The target is a discoidin domain-containing protein from Victivallis vadensis.

Target sequence: MKRTLFPAVLAASSLGLIAAGPAAAPAENLALGKNVSASTVESERLRAENAVDGKTNTRWQAKYYDNQWFTVDLGKPCAVGRVVLIWGSSAAKEFKIELSNDNKTWKEAFARKDGKLEMGKESFTFAPQEARYVRMNGRTRVGRAGFSIVEFEIYEK

Starting minibinder: SKKKLEKQRKEITKIYKDAVKELKKVAKEAKNAKELDKMLDDVIVKANDQFFPFEIEPENRPLIKKFIEELDKLADKLLEKKKKKEKQ

Co-folded model of the target and the binder:
């Protein structure tokens, strides 16, 4: 048996390589179970941790004021390139997604100034950059409902 | 399922109708516009809280959005009416 007879094995390996396709690693939600803080919390049942628990039937609810924020502490610098928010009953009219390494100085990753009440998932994609802290910084509300986040998800890409 | 979707829709609609009744009730009870504004906010807070103990089917999310917007409009209307009456 010559080694050339095993090109069929190599061809099978090549076909297996082709069949192995571009199986990218599953996207990892960096925010799941992480430490969080918020400007206000309407009640204990509506606490900040609800937004990072992976459940779609719990939420963070701010008190009913403008100028509310929600921050995820990733615990270490991570490459951050995508944020996904599942809004509660009221989205922000004017808000930013901001990134930081020290929770003191912030870089804008996204801004909206003319938001309307929207429910559901919104995705914010930007060039990946190093961040330990990721913040939704709400300035104005839509209507009388307060800021509310069902899930705050953070991805490298 | 169709059955879960219809049940959820019924529950959402009941929450809305009850909130409308309560907004109108507090508008009659409030002594002045400042008190009414706070009482309207309290009703809307409760209604918003009641919308979200449920896992919301995507098909029902527009209905909740519509109801929240309608409650806000009604509250604003009732408050404005109270303010006008105070001016005489």
């Amino acid at each position: 048996m010559k080694r050339t007879l095993f090109p069929a094995v190599l061809a099978a390996s090549s076909l297996g390589l082709i069949a192995a396709g571009p199986a990218a690693a599953p996207a990892e939600n960096l925010a799941l179970g992480k430490n969080v803080s918020a400007s206000t919390v309407e009640s204990e049942r509506l606490r900040a941790e609800n937004a990072v628990d992976g459940k779609t039937n719990t939420r963070w609810q701010a008190k009913y004021y403008d100028n509310q924020w929600f921050t995820v502490d990733l615990g270490k610098p991570c490459a951050v390139g995508r944020v996904v928010l599942i809004w509660g009953s009221s989205a922000a009219k004017e808000f930013k997604i901001e990134l930081s390494n020290d929770n003191k100085t912030w870089k804008e990753a996204f801004a909206r100034k003319d938001g309307k009440l929207e429910m559901g998932k919104e995705s914010f994609t930007f060039a990946p950059q190093e961040a330990r802290y990721v913040r939704m910084n709400g300035r104005t509300r839509v209507g009388r409902a307060g800021f509310s986040i069902v899930e705050f998800e953070i991805y490298e890409k | 399922s169709k059955k879960k979707l219809e049940k959820q829709r019924k529950e959402i609609t009941k929450i809305y109708k009850d909130a409308v009744k309560e907004l109108k009730k507090v508008a009659k009870e409030a002594k002045n516009a400042k008190e009414l504004d706070k009482m309207l906010d309290d009703v809307i807070v409760k209604a918003n809280d009641q919308f979200f103990p449920f896992e919301i089917e995507p098909e029902n999310r527009p209905l909740i959005k519509k109801f929240i917007e309608e409650l806000d409009k009604l509250a604003d209307k009732l408050l404005e009416k109270k303010k006008k009456k105070e001016k005489q």

All structures and binding effects described here are computed, not measured.

## Candidate 1: N48D and I56P

With N48D and I56P, the design is a better predicted binder. In the binder's second helix, N48 only rests against target S89, whereas D48 hydrogen-bonds to it, a role that suits a carboxylate. Loop residue I56 has no steady contact, and P56 just grazes target T56. The hydrogen bond may explain the gain, but proline could also stiffen the loop. Both mutations enter the current lead.

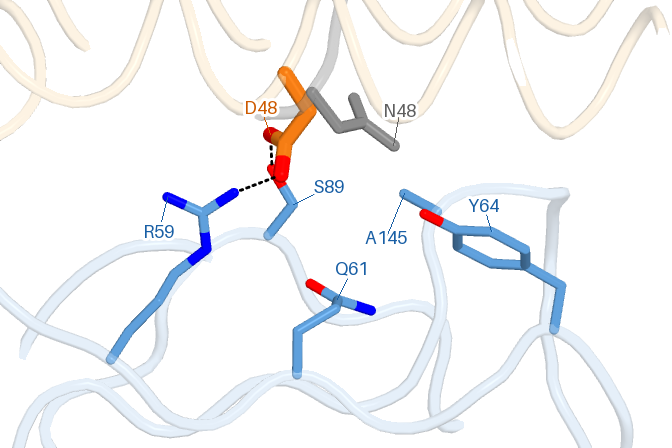
N48D near target Y64 and S89, with the old side chain gray, the new one orange and target residues blue. Dashes in these pictures mark polar contacts in a single prediction; some don't hold up in repeat predictions, and the text doesn't count them.

## Candidate 2: V45M, F52H and D76W

Combining V45M, F52H and D76W leaves predicted affinity about the same. M45 keeps valine's contact with target Y64 and also reaches E42. F52 lies against target N57, T58, R59 and V150, while H52 hydrogen-bonds to R59 and S89. In the third helix, W76 loses aspartate's salt bridge to target R144. Gains and losses may cancel, and the current lead stays.

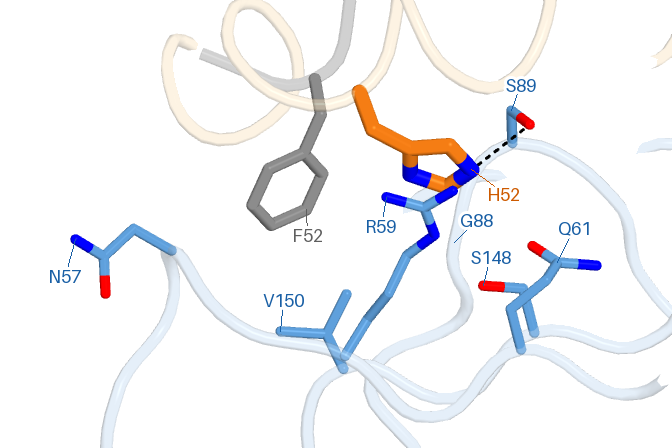
F52H near target R59, G88 and S89.

## Candidate 3: D37F and F52M

Predicted affinity falls sharply with D37F and F52M. No reliable bound arrangement emerges, so only the old contacts offer clues. Phenylalanine cannot replace D37's salt bridge to target R144, and methionine lacks the flat ring that F52 lays against target R59. Either loss could matter.

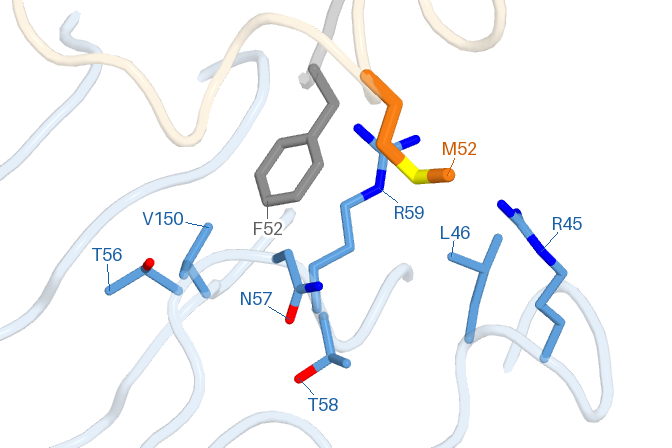
F52M near target N57, T58, R59 and V150.

## Candidate 4: D41W and D72Q

The D41W and D72Q candidate is a much poorer predicted binder, and its placement is uncertain. In the current lead, D41 forms a salt bridge with target R144, while D72 touches G143 and hydrogen-bonds to the R144 backbone. Removing negative charge from both helices beside this arginine is a plausible cause.

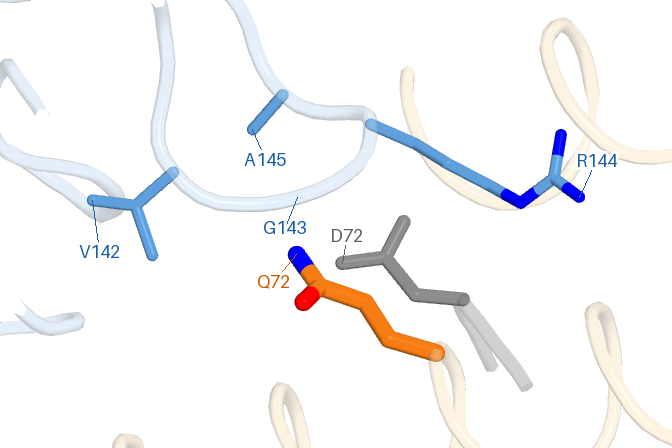
D72Q near target G143 and R144.

## Candidate 5: I44V, F52Y and E59Q

Together, I44V, F52Y and E59Q are predicted to stabilize the complex. The smaller V44 still touches target R144. Y52 adds hydrogen bonds to the backbone of target N57 and T58 but loses the V150 contact. Binder position 59 makes no steady contact as either residue. Elsewhere, binder E55 gains a hydrogen bond to target S89, and binder R61 meets M119. This comparison cannot apportion the credit, and all three mutations join the current lead.

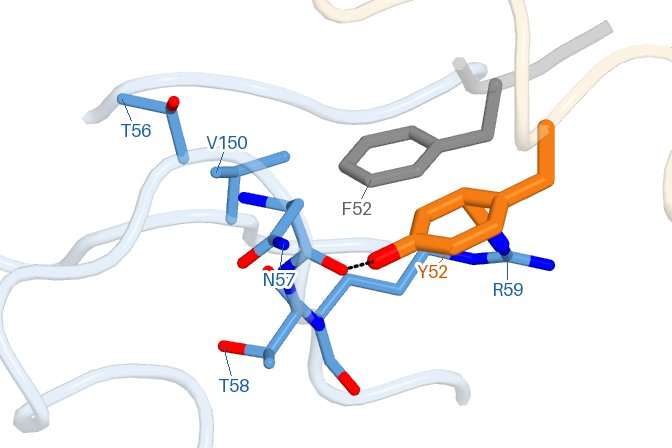
F52Y near target N57, T58 and R59.

## Candidate 6: D41W and Y52W

D41W with Y52W is expected to give a weaker binder. W41 leans on target R141 and R144 in place of a salt bridge, and binder D37 also loses its bridge to R144. W52 reaches target V150 but gives up tyrosine's backbone hydrogen bonds. The added aromatic surface apparently fails to repay the lost charge pairing.

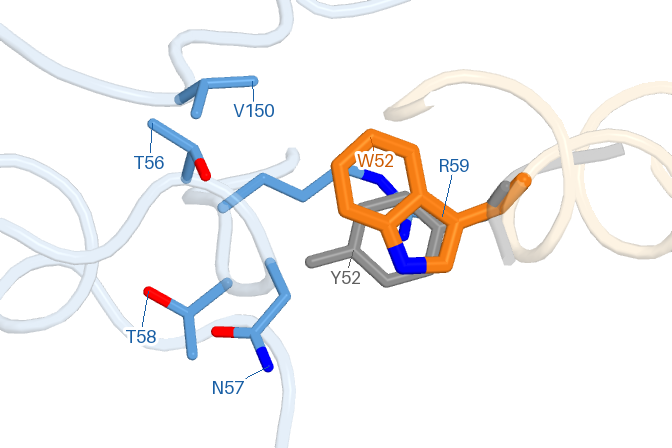
Y52W near target N57, T58, R59 and V150.

## Candidate 7: D49F and A75M

D49F and A75M are predicted to destabilize the complex severely. The model cannot place this binder with confidence. D49 had paired with target R45 and R59, which an uncharged ring cannot do in the same way. Methionine might also crowd target R144, where the small A75 sat.

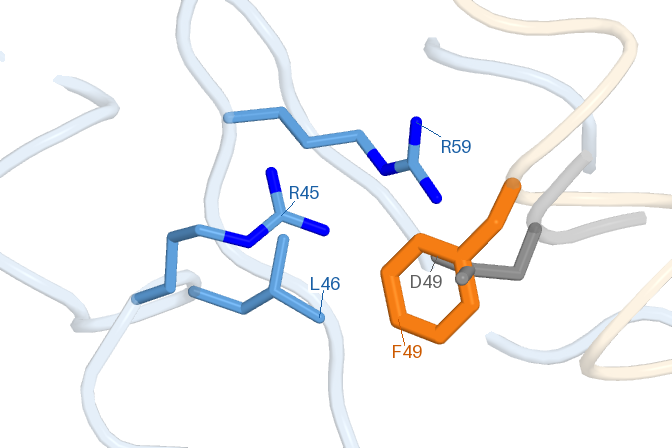
D49F near target R45, L46 and R59.

## Candidate 8: D72N

On its own, D72N makes predicted affinity fall. N72 keeps the hydrogen bond to the target R144 backbone, though it no longer nestles against that residue. Asparagine is nearly the same size as aspartate, so the likely difference is the missing negative charge near the arginine.

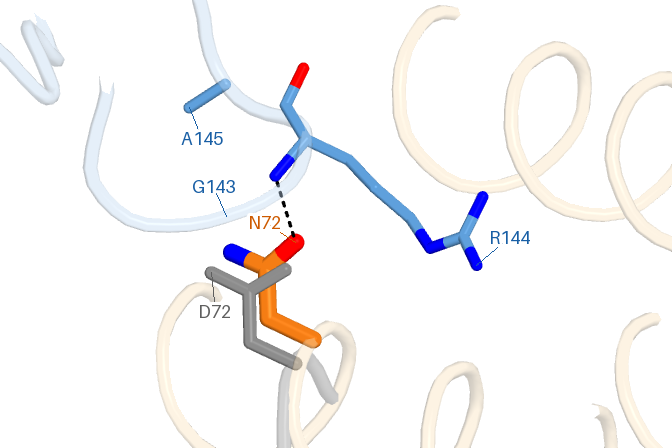
D72N near target G143, R144 and A145.

## Candidate 9: E55P

E55P yields a poorer predicted binder. E55 hydrogen-bonds to both the side chain and backbone of target S89 and touches M119, while P55 holds no steady contact. Proline cannot supply those bonds and may distort the end of the second helix. New contacts from binder D48 to target A145 and binder P56 to target T56 do not appear to compensate.

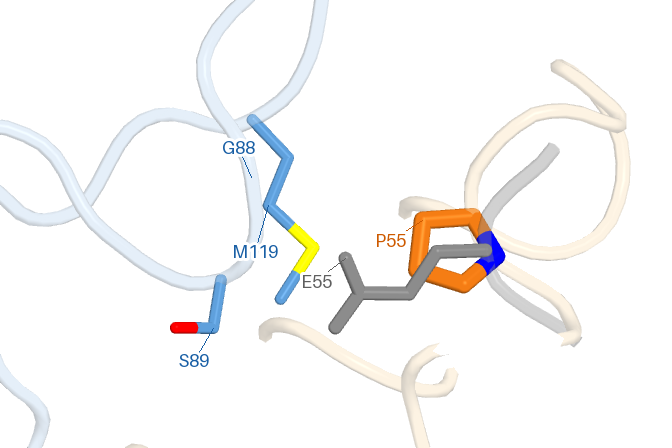
E55P near target G88, S89 and M119.

## Candidate 10: Y52M, E55R and R61Y

The candidate carrying Y52M, E55R and R61Y is expected to be a far weaker binder. M52 touches target N57, T58, R59 and V150, without a ring or tyrosine's hydrogen bonds. R55 trades the bonds to target S89 for bonds to the W87 and M119 backbone. Y61 keeps arginine's contact with target M119 and adds G120. Despite further new contacts elsewhere, losing the ring or reversing the charge at 55 may dominate.

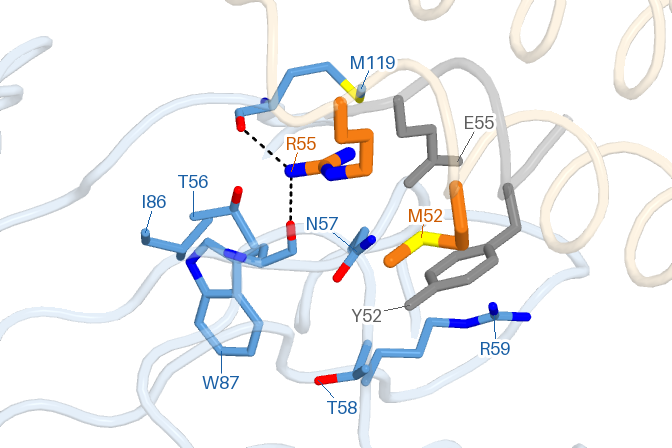
Y52M and E55R near target R59, W87 and M119.

## Candidate 11: D48N and A75W

With D48N and A75W, predicted affinity falls steeply. D48 hydrogen-bonds to target Y64 and S89 in the current lead, but N48 only brushes R59, Y64 and A145. W75 touches target R144, as alanine did. The lost bonds fit a preference for aspartate at 48, although tryptophan's bulk may share the blame.

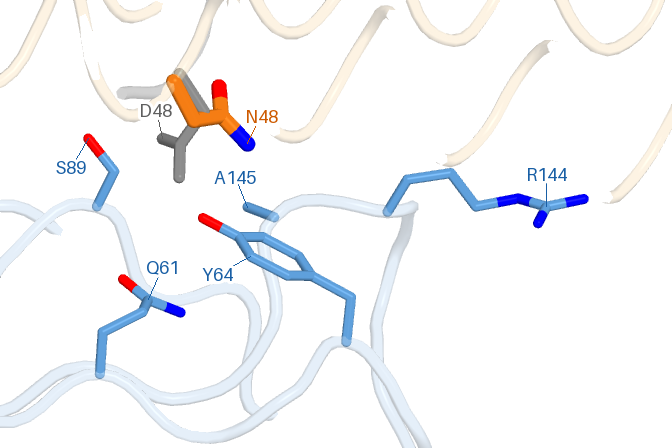
D48N near target Y64, S89 and A145.

## Candidate 12: R61K

R61K is predicted to destabilize the complex. Both side chains are positively charged and both lie against target M119, so the contacts do not explain the difference.

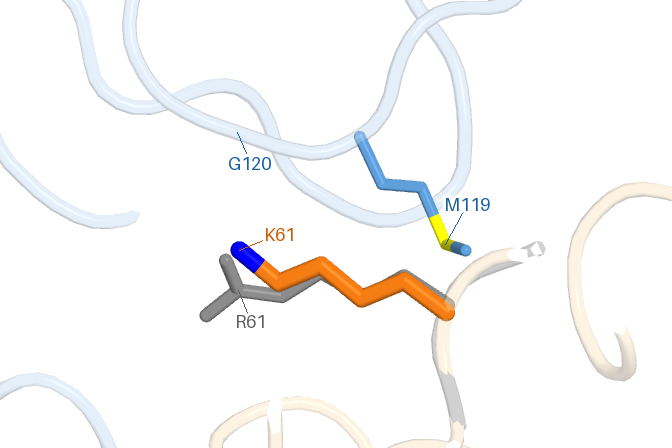
R61K near target M119 and G120.

## Candidate 13: D49E

D49E makes a much poorer predicted binder. D49 forms salt bridges with target R45 and R59, whereas E49 loses them and comes close to the negatively charged target E42. The extra methylene seems to move the carboxylate from attraction into repulsion. Keeping the charge is not enough when its reach changes.

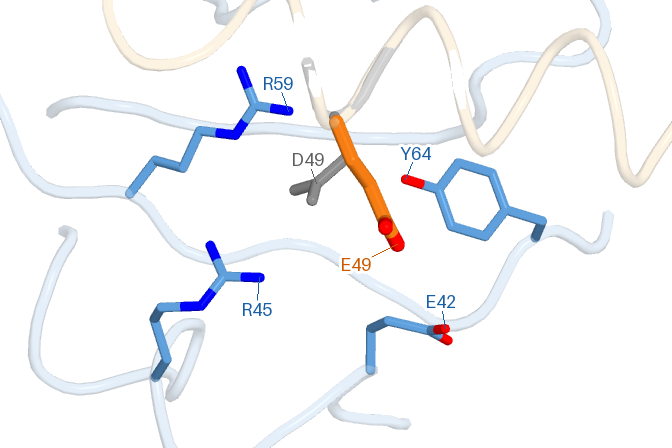
D49E near target E42, R45 and R59.

## Candidate 14: A33E, D48H and I68L

Predicted affinity falls when A33E, D48H and I68L are combined. Binder position 33 has no steady contact before or after, and L68 touches target L117 as isoleucine did. H48 rests on target A145 without aspartate's hydrogen bonds to Y64 and S89, making it the likeliest, though unproven, cause.

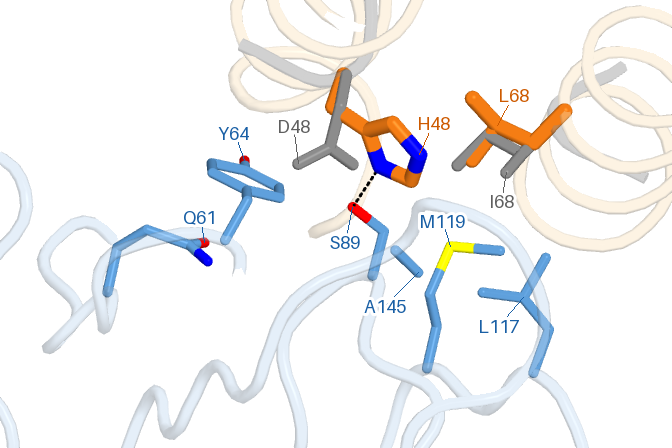
D48H and I68L near target Y64, S89, L117 and A145.

## Candidate 15: P56S, D72L and A75E

P56S, D72L and A75E give a design expected to be a much weaker binder. Its bound position is unresolved. Leucine's side chain cannot make D72's hydrogen bond to the target R144 backbone, glutamate needs more room beside R144 than A75, and serine may loosen the binder's loop near target T56. Their effects cannot be separated.

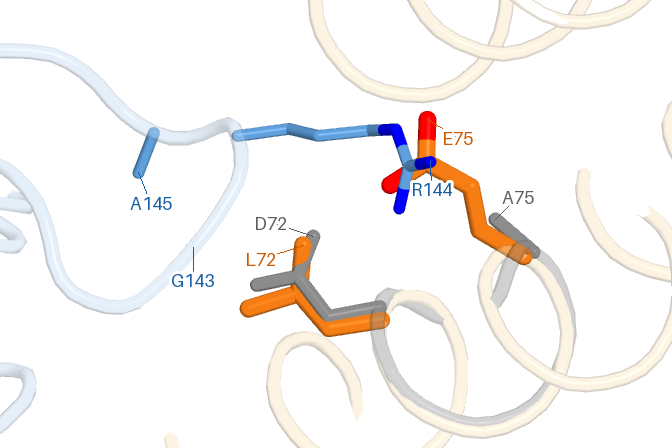
D72L and A75E near target G143, R144 and A145, with the variant overlaid on the current lead's pose.

## Candidate 16: Y52F

Predicted affinity rises sharply with Y52F. Removing the hydroxyl ends the hydrogen bonds to the target N57 and T58 backbone, but the ring still lies against N57, T58 and R59 and regains V150. Those bonds may not have repaid the cost of taking the hydroxyl out of water. Because this reverses F52Y, the gain in candidate 5 points to I44V, E59Q or both. This design becomes the current lead.

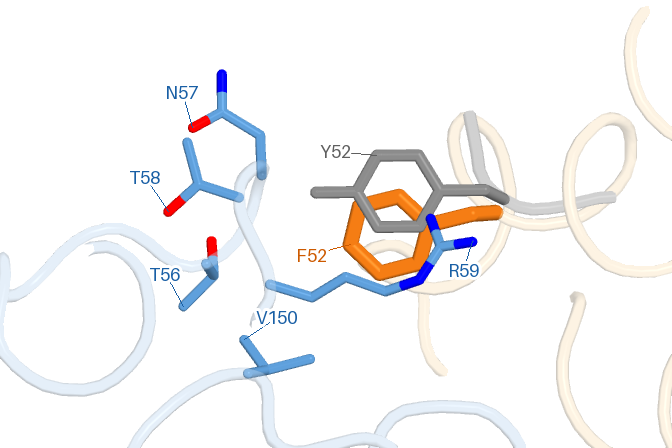
Y52F near target N57, T58, R59 and V150.

## What the target wants

Candidate 16 is the best overall and a far better predicted binder than the start, carrying I44V, N48D, I56P and E59Q.

Final sequence: SKKKLEKQRKEITKIYKDAVKELKKVAKEAKNAKELDKMLDDVVVKADDQFFPFEPEPQNRPLIKKFIEELDKLADKLLEKKKKKEKQ

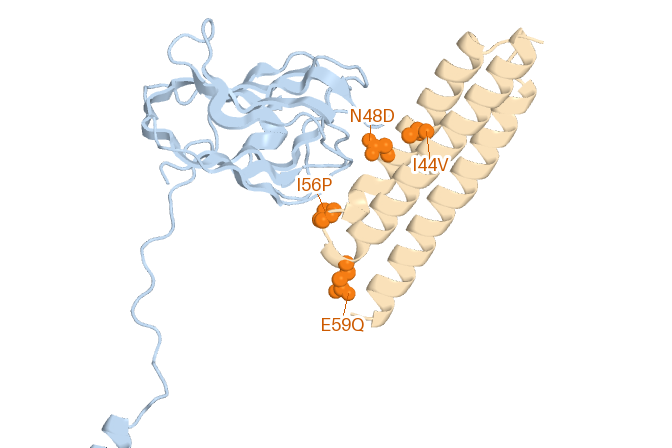
The final complex, with the target pale blue, the binder pale orange and side chains that differ from the start as orange spheres.

The predictions favor acidic side chains placed precisely against the target's arginine-rich loops. Binder D49 pairs with target R45 and R59, and even glutamate is disfavored there. Binder D37, D41, D72 and D76 surround target R144, with V44 and A75 alongside. Of these aspartates, only D72 is tested alone, and D76 is replaced in one combination at no net cost. Binder D48 and E55 supply hydrogen bonds to target S89, with D48 also bonding to Y64.

At binder position 52, the predictions favor phenylalanine's nonpolar ring against target N57, T58, R59 and V150. Binder V45 covers target Y64, while R61, I64, K65 and I68 cover the M119 and L117 patch, with arginine preferred to lysine at 61.

The predictions argue against tyrosine at 52, proline at 55, neutralizing D72 and bringing a carboxylate near target E42. Less certainly, they also disfavor replacing D48, methionine at 52 and larger residues at 41 or 75.